# Fitting a helical minibinder to a DUF1484 protein

A lone tyrosine stands at the edge of a largely hydrophobic helical surface on the target, a DUF1484 family protein from Zoogloea sp. The binder is a 74-residue minibinder that lays two helices along this surface.

Target sequence: MNAKTSAAASISNDDIETCLTYCTQAFAQLEALLHVIKQQAPEHSITARLASLGEHLACEMENQVDCILEQLPAGDAITSEVTQ

Starting binder: MSKSKSLSEILEELKKLLSYIKEDFKELRSYLKIILEDEDFDEELKEDVRETIKRAERAFEMLKEIAERIAKSL

Co-folded model of the target and the binder:
Amino acid sequence: MNAKTSAAASISNDDIETCLTYCTQAFAQLEALLHVIKQQAPEHSITARLASLGEHLACEMENQVDCILEQLPAGDAITSEVTQ
Amino acid sequence: MSKSKSLSEILEELKKLLSYIKEDFKELRSYLKIILEDEDFDEELKEDVRETIKRAERAFEMLKEIAERIAKSL
């Protein structure tokens, strides 16, 4: 029999990659908006300071997600045992 | 490392990520609360921030969901 498991094997390398990519895009967008706020806020204001700190946190989160993206195996299988 | 990652190894990396992001996300939300109360900014920009934080929150929930799904498949 062909080993097409129609069970809810809802986990694939593509699913994980898509989720992580969505995360990096969301964090990158937040970083960009906080950068704009930092640039527009009065220098030395609490808003400029907090936007700068938030920009840094968003950048860190993006980088951490990206590290996992780089660790994903090439190809489609995350475990060679899961097929669709 | 160029070895093929197992599903179990990826799950461990996701757990570490979620642990680190959880605290950063709390701090970020506290900063955004104060920033959004600042009347110097256009309401459209504030709305863009609100929408973007919702996307980031959804991203974090998606990470938690994928980690749970991987754990169930092990």

All structures and binding changes here are computed, and none is measured in the lab. Each step makes substitutions in the working design, the best binder so far.

## 1. A56V

Is the A56V variant predicted to bind the target more strongly?

Yes, it appears to, and it becomes the working design. In the binder's second helix, Ala56 touches the target's Phe27, while valine also reaches Ala26. The extra methyl groups probably fill spare room against this nonpolar patch.

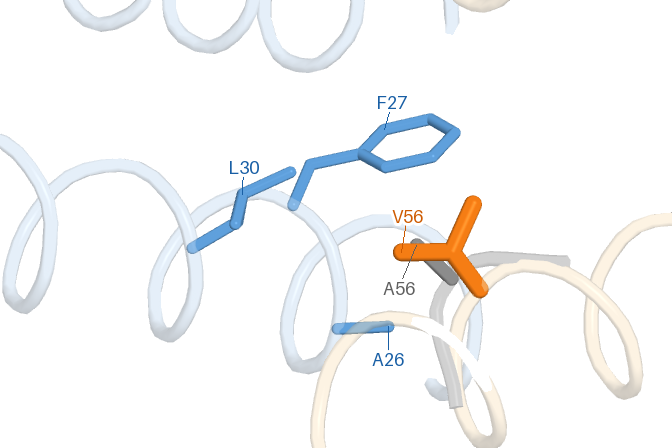
A56V beside the target's Ala26, Phe27 and Leu30, with the old side chain gray, the new one orange and target residues blue. Only one of the repeated predictions is pictured each time, with dashes for its possible hydrogen bonds; the text follows the consensus of the predictions, so the two can differ.

## 2. L45V, L63M, I66Y

If only gains in predicted binding are worth keeping, does L45V with L63M and I66Y qualify?

It doesn't; predicted binding goes down. All lie in the second helix. Val45 loses the target's Val36, Met63 trades Cys23 for Leu20, and Tyr66 keeps Asp15 but leaves Ile16 and Cys19. Poorer hydrophobic packing is a plausible cause, though no single substitution can be blamed.

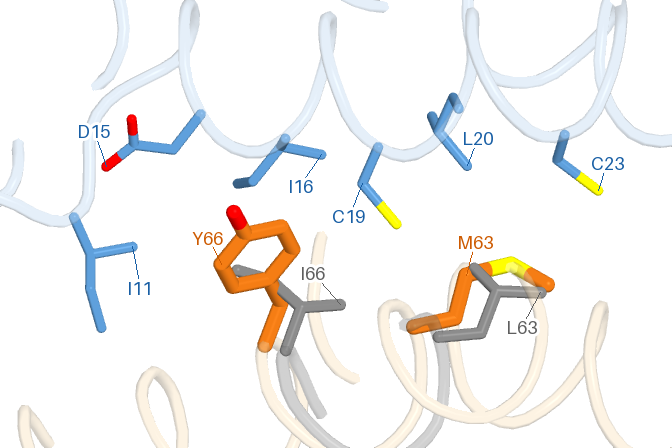
I66Y and L63M near the target's Asp15, Ile16, Cys19, Leu20 and Cys23.

## 3. K5N, I35V, R69F

Does modelled binding rise after K5N, I35V and R69F?

No, it falls sharply. Near the binder's N-terminus, Asn5 touches the target's Pro73 in place of lysine's hydrogen bond to Gln71. Val35, in the first helix, no longer reaches Ala51. Phe69, in the second, touches Ala7 and Ile11 but cannot replace arginine's salt bridge with Asp15 or its hydrogen bond to the Ser10 backbone. Any of these losses could contribute.

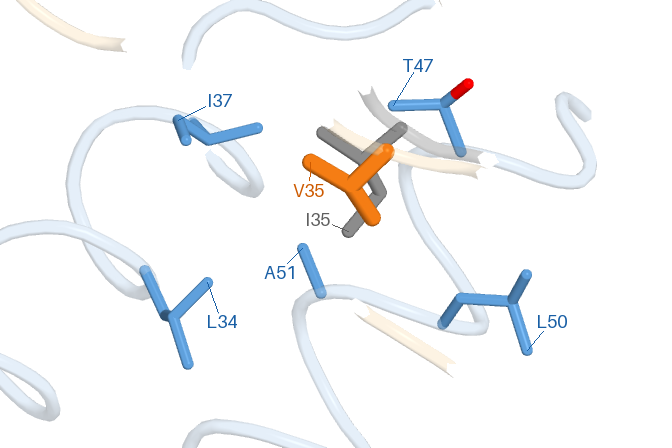
I35V among the target's Leu34, Ile37, Thr47, Leu50 and Ala51.

## 4. E27M, R69V, I70W

Would E27M, R69V and I70W be expected to strengthen the binder's grip?

No, the predicted grip weakens. Met27, in the first helix, meets the target's Leu57 as glutamate does. Val69 retains Ile11 but gives up the polar links to Asp15 and Ser10, and bulky Trp70 keeps Ile16 while losing Ile11. Both replacements of the binder's Arg69 accompany a decline, suggesting that its charge helps, although neither is tested alone.

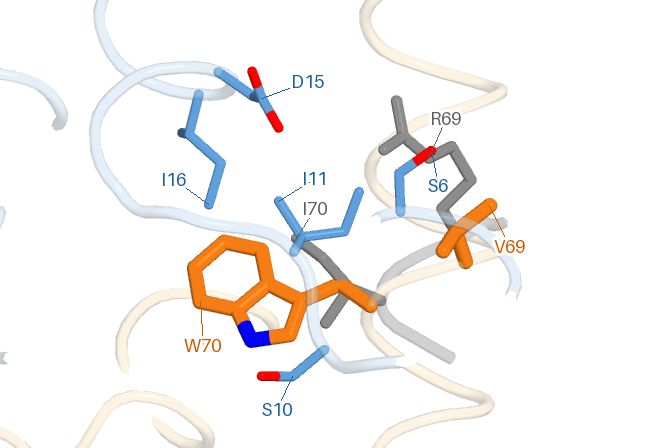
R69V and I70W near the target's Ser10, Ile11, Asp15 and Ile16.

## 5. D24A

Is D24A a favourable change for predicted binding?

It is neutral, and is not kept. The binder's Asp24, in the first helix, lies against the target's Leu57 and Met61, close to the like charge of Glu60. Alanine removes that repulsion but also loses Leu57, and the two effects may cancel.

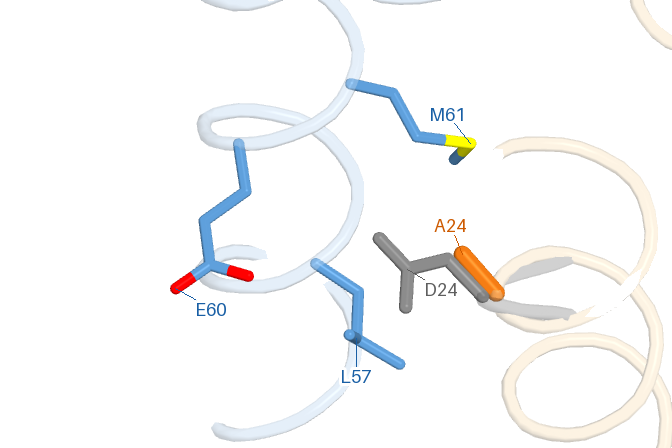
D24A facing the target's Leu57, Glu60 and Met61.

## 6. E27V, Y31L, I70V

Is the variant with E27V, Y31L and I70V predicted to bind more strongly?

No, it appears to bind more weakly. Val27 still meets the target's Leu57, and Val70 still meets Ile11 and Ile16. In the first helix, Leu31 keeps Leu50 and Leu53 but exchanges Leu57 for Gly54. The binder's Thr52 also loses a hydrogen bond to the target's Gln29. These modest changes reveal no clear culprit.

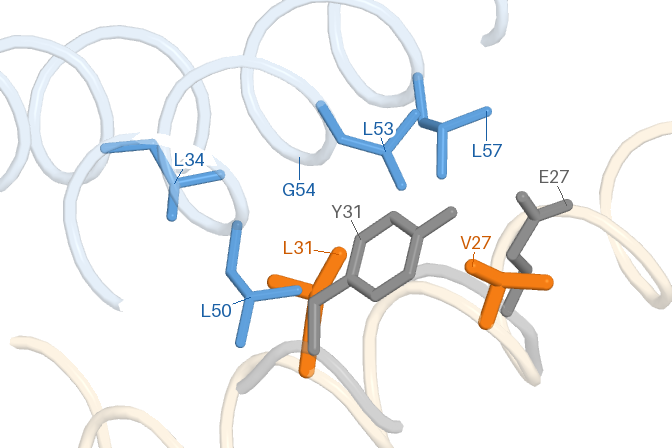
Y31L and E27V near the target's Leu50, Leu53, Gly54 and Leu57.

## 7. L7A

Does L7A earn a place by improving predicted binding?

It doesn't; predicted binding is flat. Early in the first helix, Leu7 only grazes the target's Ile11 and Ile16, and alanine only brushes Ile78 and Glu81. There seems to be little packing to lose.

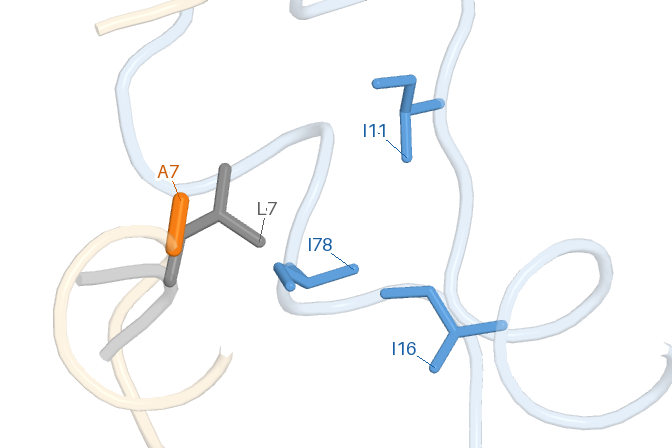
L7A with the target's Ile11, Ile16 and Ile78.

## 8. Y31L, I35L, F41W

Does computed binding rise after Y31L, I35L and F41W?

No, it falls steeply. Leu31 loses the target's Leu57, while Leu35 keeps Thr47 and Leu50 but loses Ile37 and Ala51. In the loop between the binder's helices, Trp41 touches Ile37 just as phenylalanine does. Leucine matches isoleucine in size but branches differently, so shape at position 35 may matter, though this step cannot isolate it.

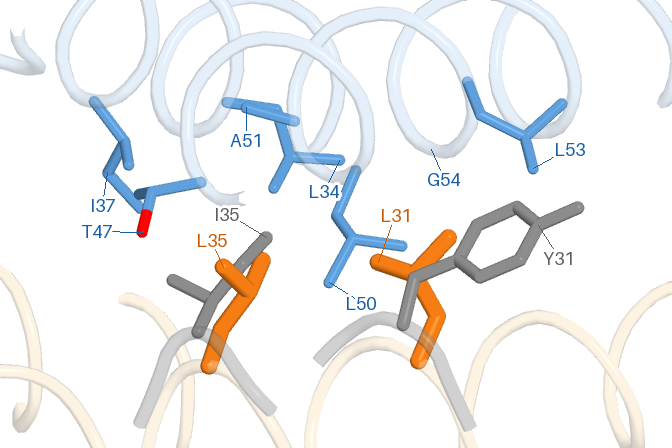
I35L and Y31L near the target's Ile37, Thr47, Leu50, Ala51 and Leu53.

## 9. F25M

Would F25M tighten the modelled grip on the target?

No, it stays roughly where it was. The binder's Phe25 rests against the target's Met61 from the first helix, and methionine makes only glancing contact there. The ring appears dispensable in this setting.

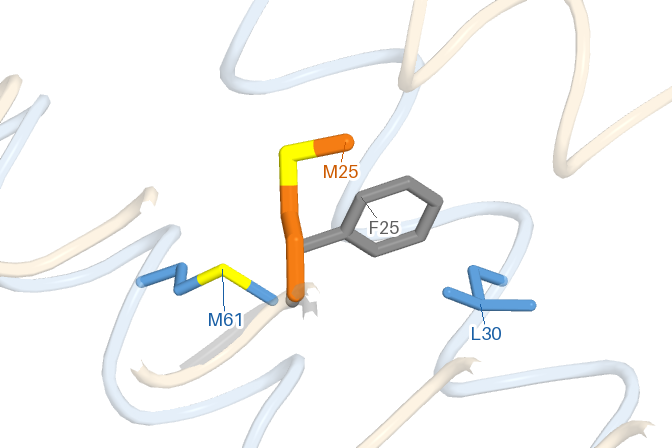
F25M near the target's Leu30 and Met61.

## 10. E27Y, F41W, L63R

Are E27Y, F41W and L63R together favourable for predicted binding?

No, they are strongly unfavourable. The original residues touch the target's Leu57, Ile37, and Cys19 and Cys23, respectively, but the variant cannot be placed reliably, so its contacts are unknown. Forcing charged Arg63 into a nonpolar site is one possible cause.

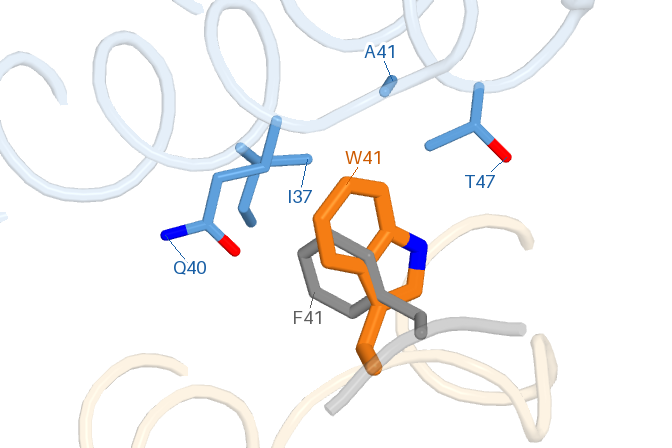
F41W with the target's Ile37, Gln40, Ala41 and Thr47.

## 11. I10P, L45Y, L63F

Is the variant with I10P, L45Y and L63F predicted to bind more strongly?

No, it appears weaker. Pro10 loses isoleucine's contact with the target's Leu72 and may distort the first helix, since proline lacks a backbone NH. Tyr45 gains a hydrogen bond to Gln40 but leaves Ile37, and Phe63 loses Cys23 and scarcely reaches Cys19. The binder's Leu17 also loses the target's Gln64 and Val65, so the cost may be shared.

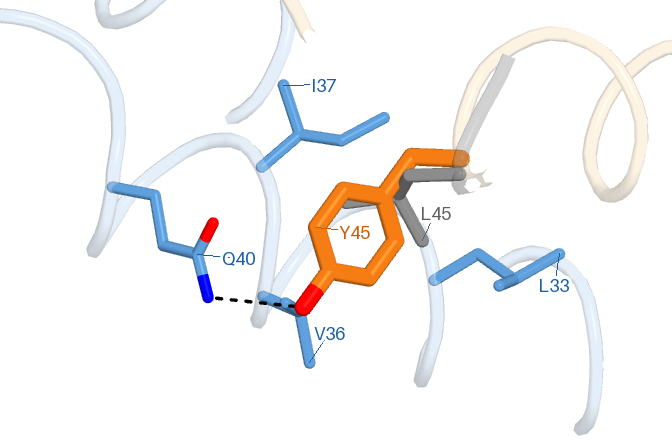
L45Y beside the target's Leu33, Val36, Ile37 and Gln40.

## 12. Y20K, F41W, V49A

Does Y20K with F41W and V49A qualify as a gain in predicted binding?

It qualifies; predicted binding goes up, and the working design takes all three substitutions. In the first helix, Lys20 lies against the target's Gln64, which tyrosine only skims. Trp41 now spreads over Ile37, Gln40 and Thr47, and Ala49, in the second helix, retains Leu33. The smaller alanine might let the larger ring settle, but credit belongs to the group, especially as F41W also features in steps 8 and 10.

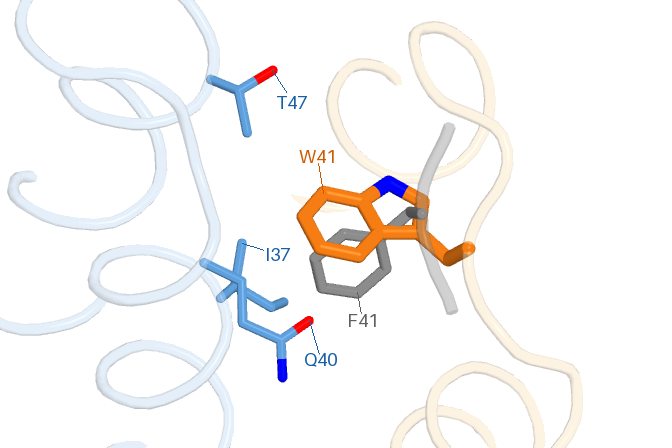
F41W beside the target's Ile37, Gln40 and Thr47.

## 13. I35K

Does modelled binding rise after I35K?

No, it falls sharply. The binder's Ile35 nestles among the target's Ile37, Thr47, Leu50 and Ala51. With lysine, the binder shifts position and this residue meets Ile16 instead, probably because the mostly nonpolar pocket cannot accommodate a charge. Alongside the valine and leucine variants, this suggests that the pocket suits isoleucine in particular.

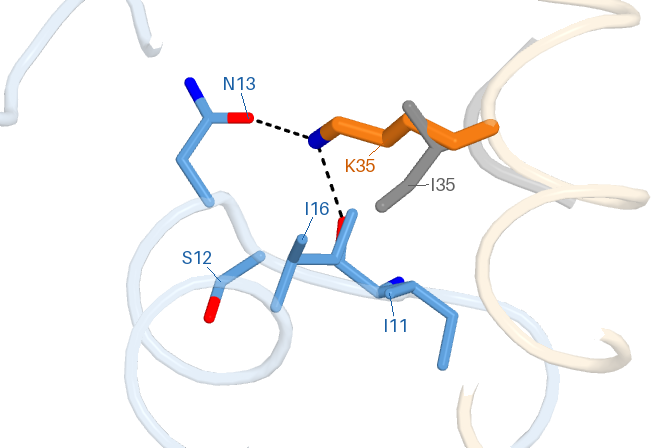
I35K near the target's Ile11, Ser12, Asn13 and Ile16, with the old binder overlaid on the new pose.

## 14. I21T, Y31L, K46R

Would I21T, Y31L and K46R be expected to strengthen the grip?

No, predicted binding hardly moves. Thr21, in the first helix, preserves contact with the target's Phe27 and Met61, and position 46, in the second, makes no lasting contact as either residue. Leu31 keeps Leu53 but loses Leu50, Gly54 and Leu57. New hydrogen bonds from the binder's Lys5 and Glu39 to the target's Gln71 and Thr47 may compensate. Losing Tyr31 is therefore not always costly.

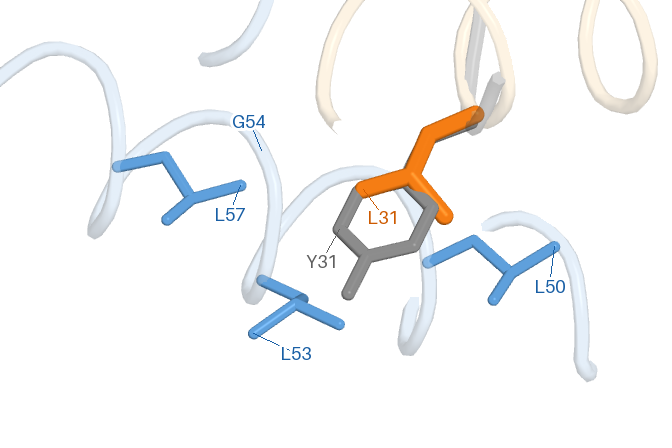
Y31L facing the target's Leu50, Leu53, Gly54 and Leu57.

## 15. L17I

Is L17I favourable for computed binding?

It is neither favourable nor harmful. Both side chains reach from the first helix to the target's Gln64, Val65 and Ile68, so this patch seems to accept either branching pattern.

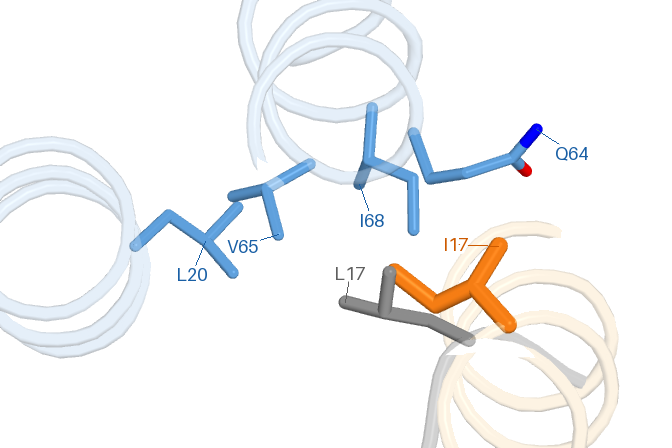
L17I near the target's Leu20, Gln64, Val65 and Ile68.

## 16. S6T

Is the S6T variant predicted to bind more strongly?

No, it appears comparable. Neither residue, in the binder's N-terminal loop, stays in touch with the target, so the added methyl group probably has nothing to engage.

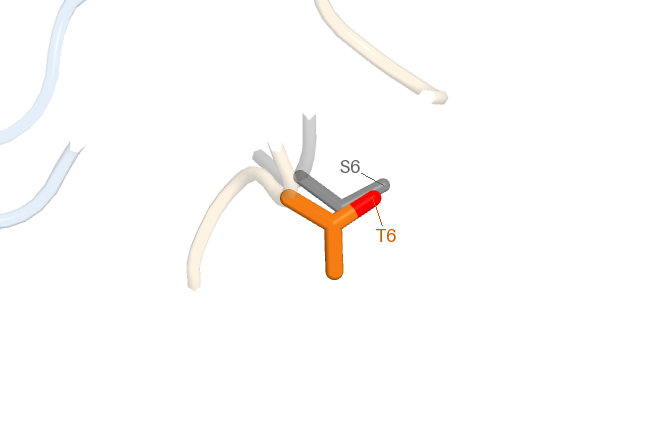
S6T, with no target residue close enough to draw.

## 17. S8E

Does S8E make the cut as a gain in predicted binding?

It doesn't; predicted binding is flat. Position 8, early in the first helix, has no consistent target partner before or after, and the new charge presumably faces solvent.

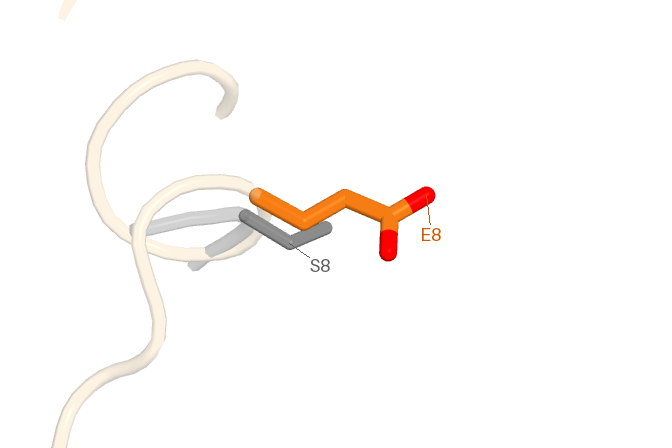
S8E, with no target residue within drawing range.

## 18. E27V

Does computed binding rise after E27V?

No, it stays level. Valine lies against the target's Leu57 as glutamate's carbon chain does, so the charge seems unnecessary. This also suggests that E27V alone does not explain step 6, although the working design has since changed.

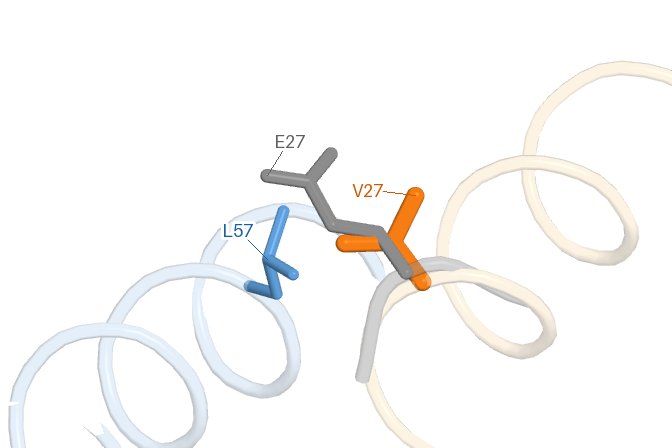
E27V beside the target's Leu57.

## What this target wants from a binder

The overall best design carries A56V, Y20K, F41W and V49A. It is predicted to bind better than the start, with a confidently modelled interface.

Final binder: MSKSKSLSEILEELKKLLSKIKEDFKELRSYLKIILEDEDWDEELKEDARETIKRVERAFEMLKEIAERIAKSL

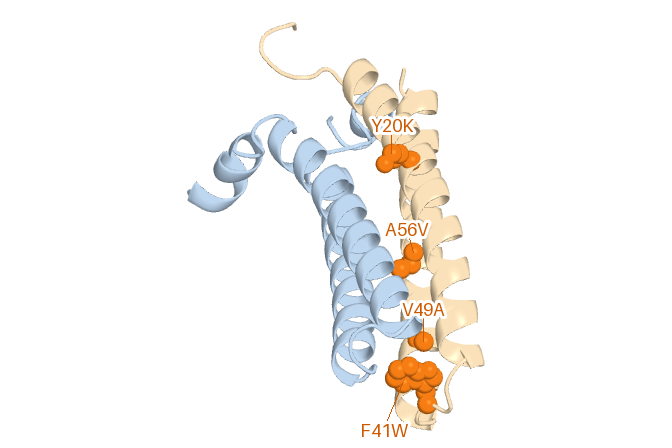
The final complex, with the target pale blue, the binder pale orange and side chains that differ from the start as orange spheres.

The predictions favor a continuous hydrophobic face across both helices. On the first, the binder's Leu17, Ile21, Leu28 and Tyr31 cover the target from Ile68 to Leu50, and Ile35 fills the pocket between Ile37 and Ala51. On the second, valine is preferred to alanine at position 56, against the target's Ala26 and Phe27. Aliphatic side chains at binder positions 63, 66 and 70 and a positive Arg69 facing the target's Asp15 also look worth keeping, though that evidence comes from combined substitutions. Lys20, Trp41 and Ala49 are supported as a set. The target's lone tyrosine, Tyr22, meets the binder's Arg55, Arg58, Ala59 and Met62, all untested.

Binder positions 6, 7, 8, 17, 24, 25 and 27 each tolerate the single substitution tried, without predicted gain. The predictions argue against replacing Leu63, removing the Arg69 salt bridge or putting proline in the first helix, and most clearly against a charge at position 35.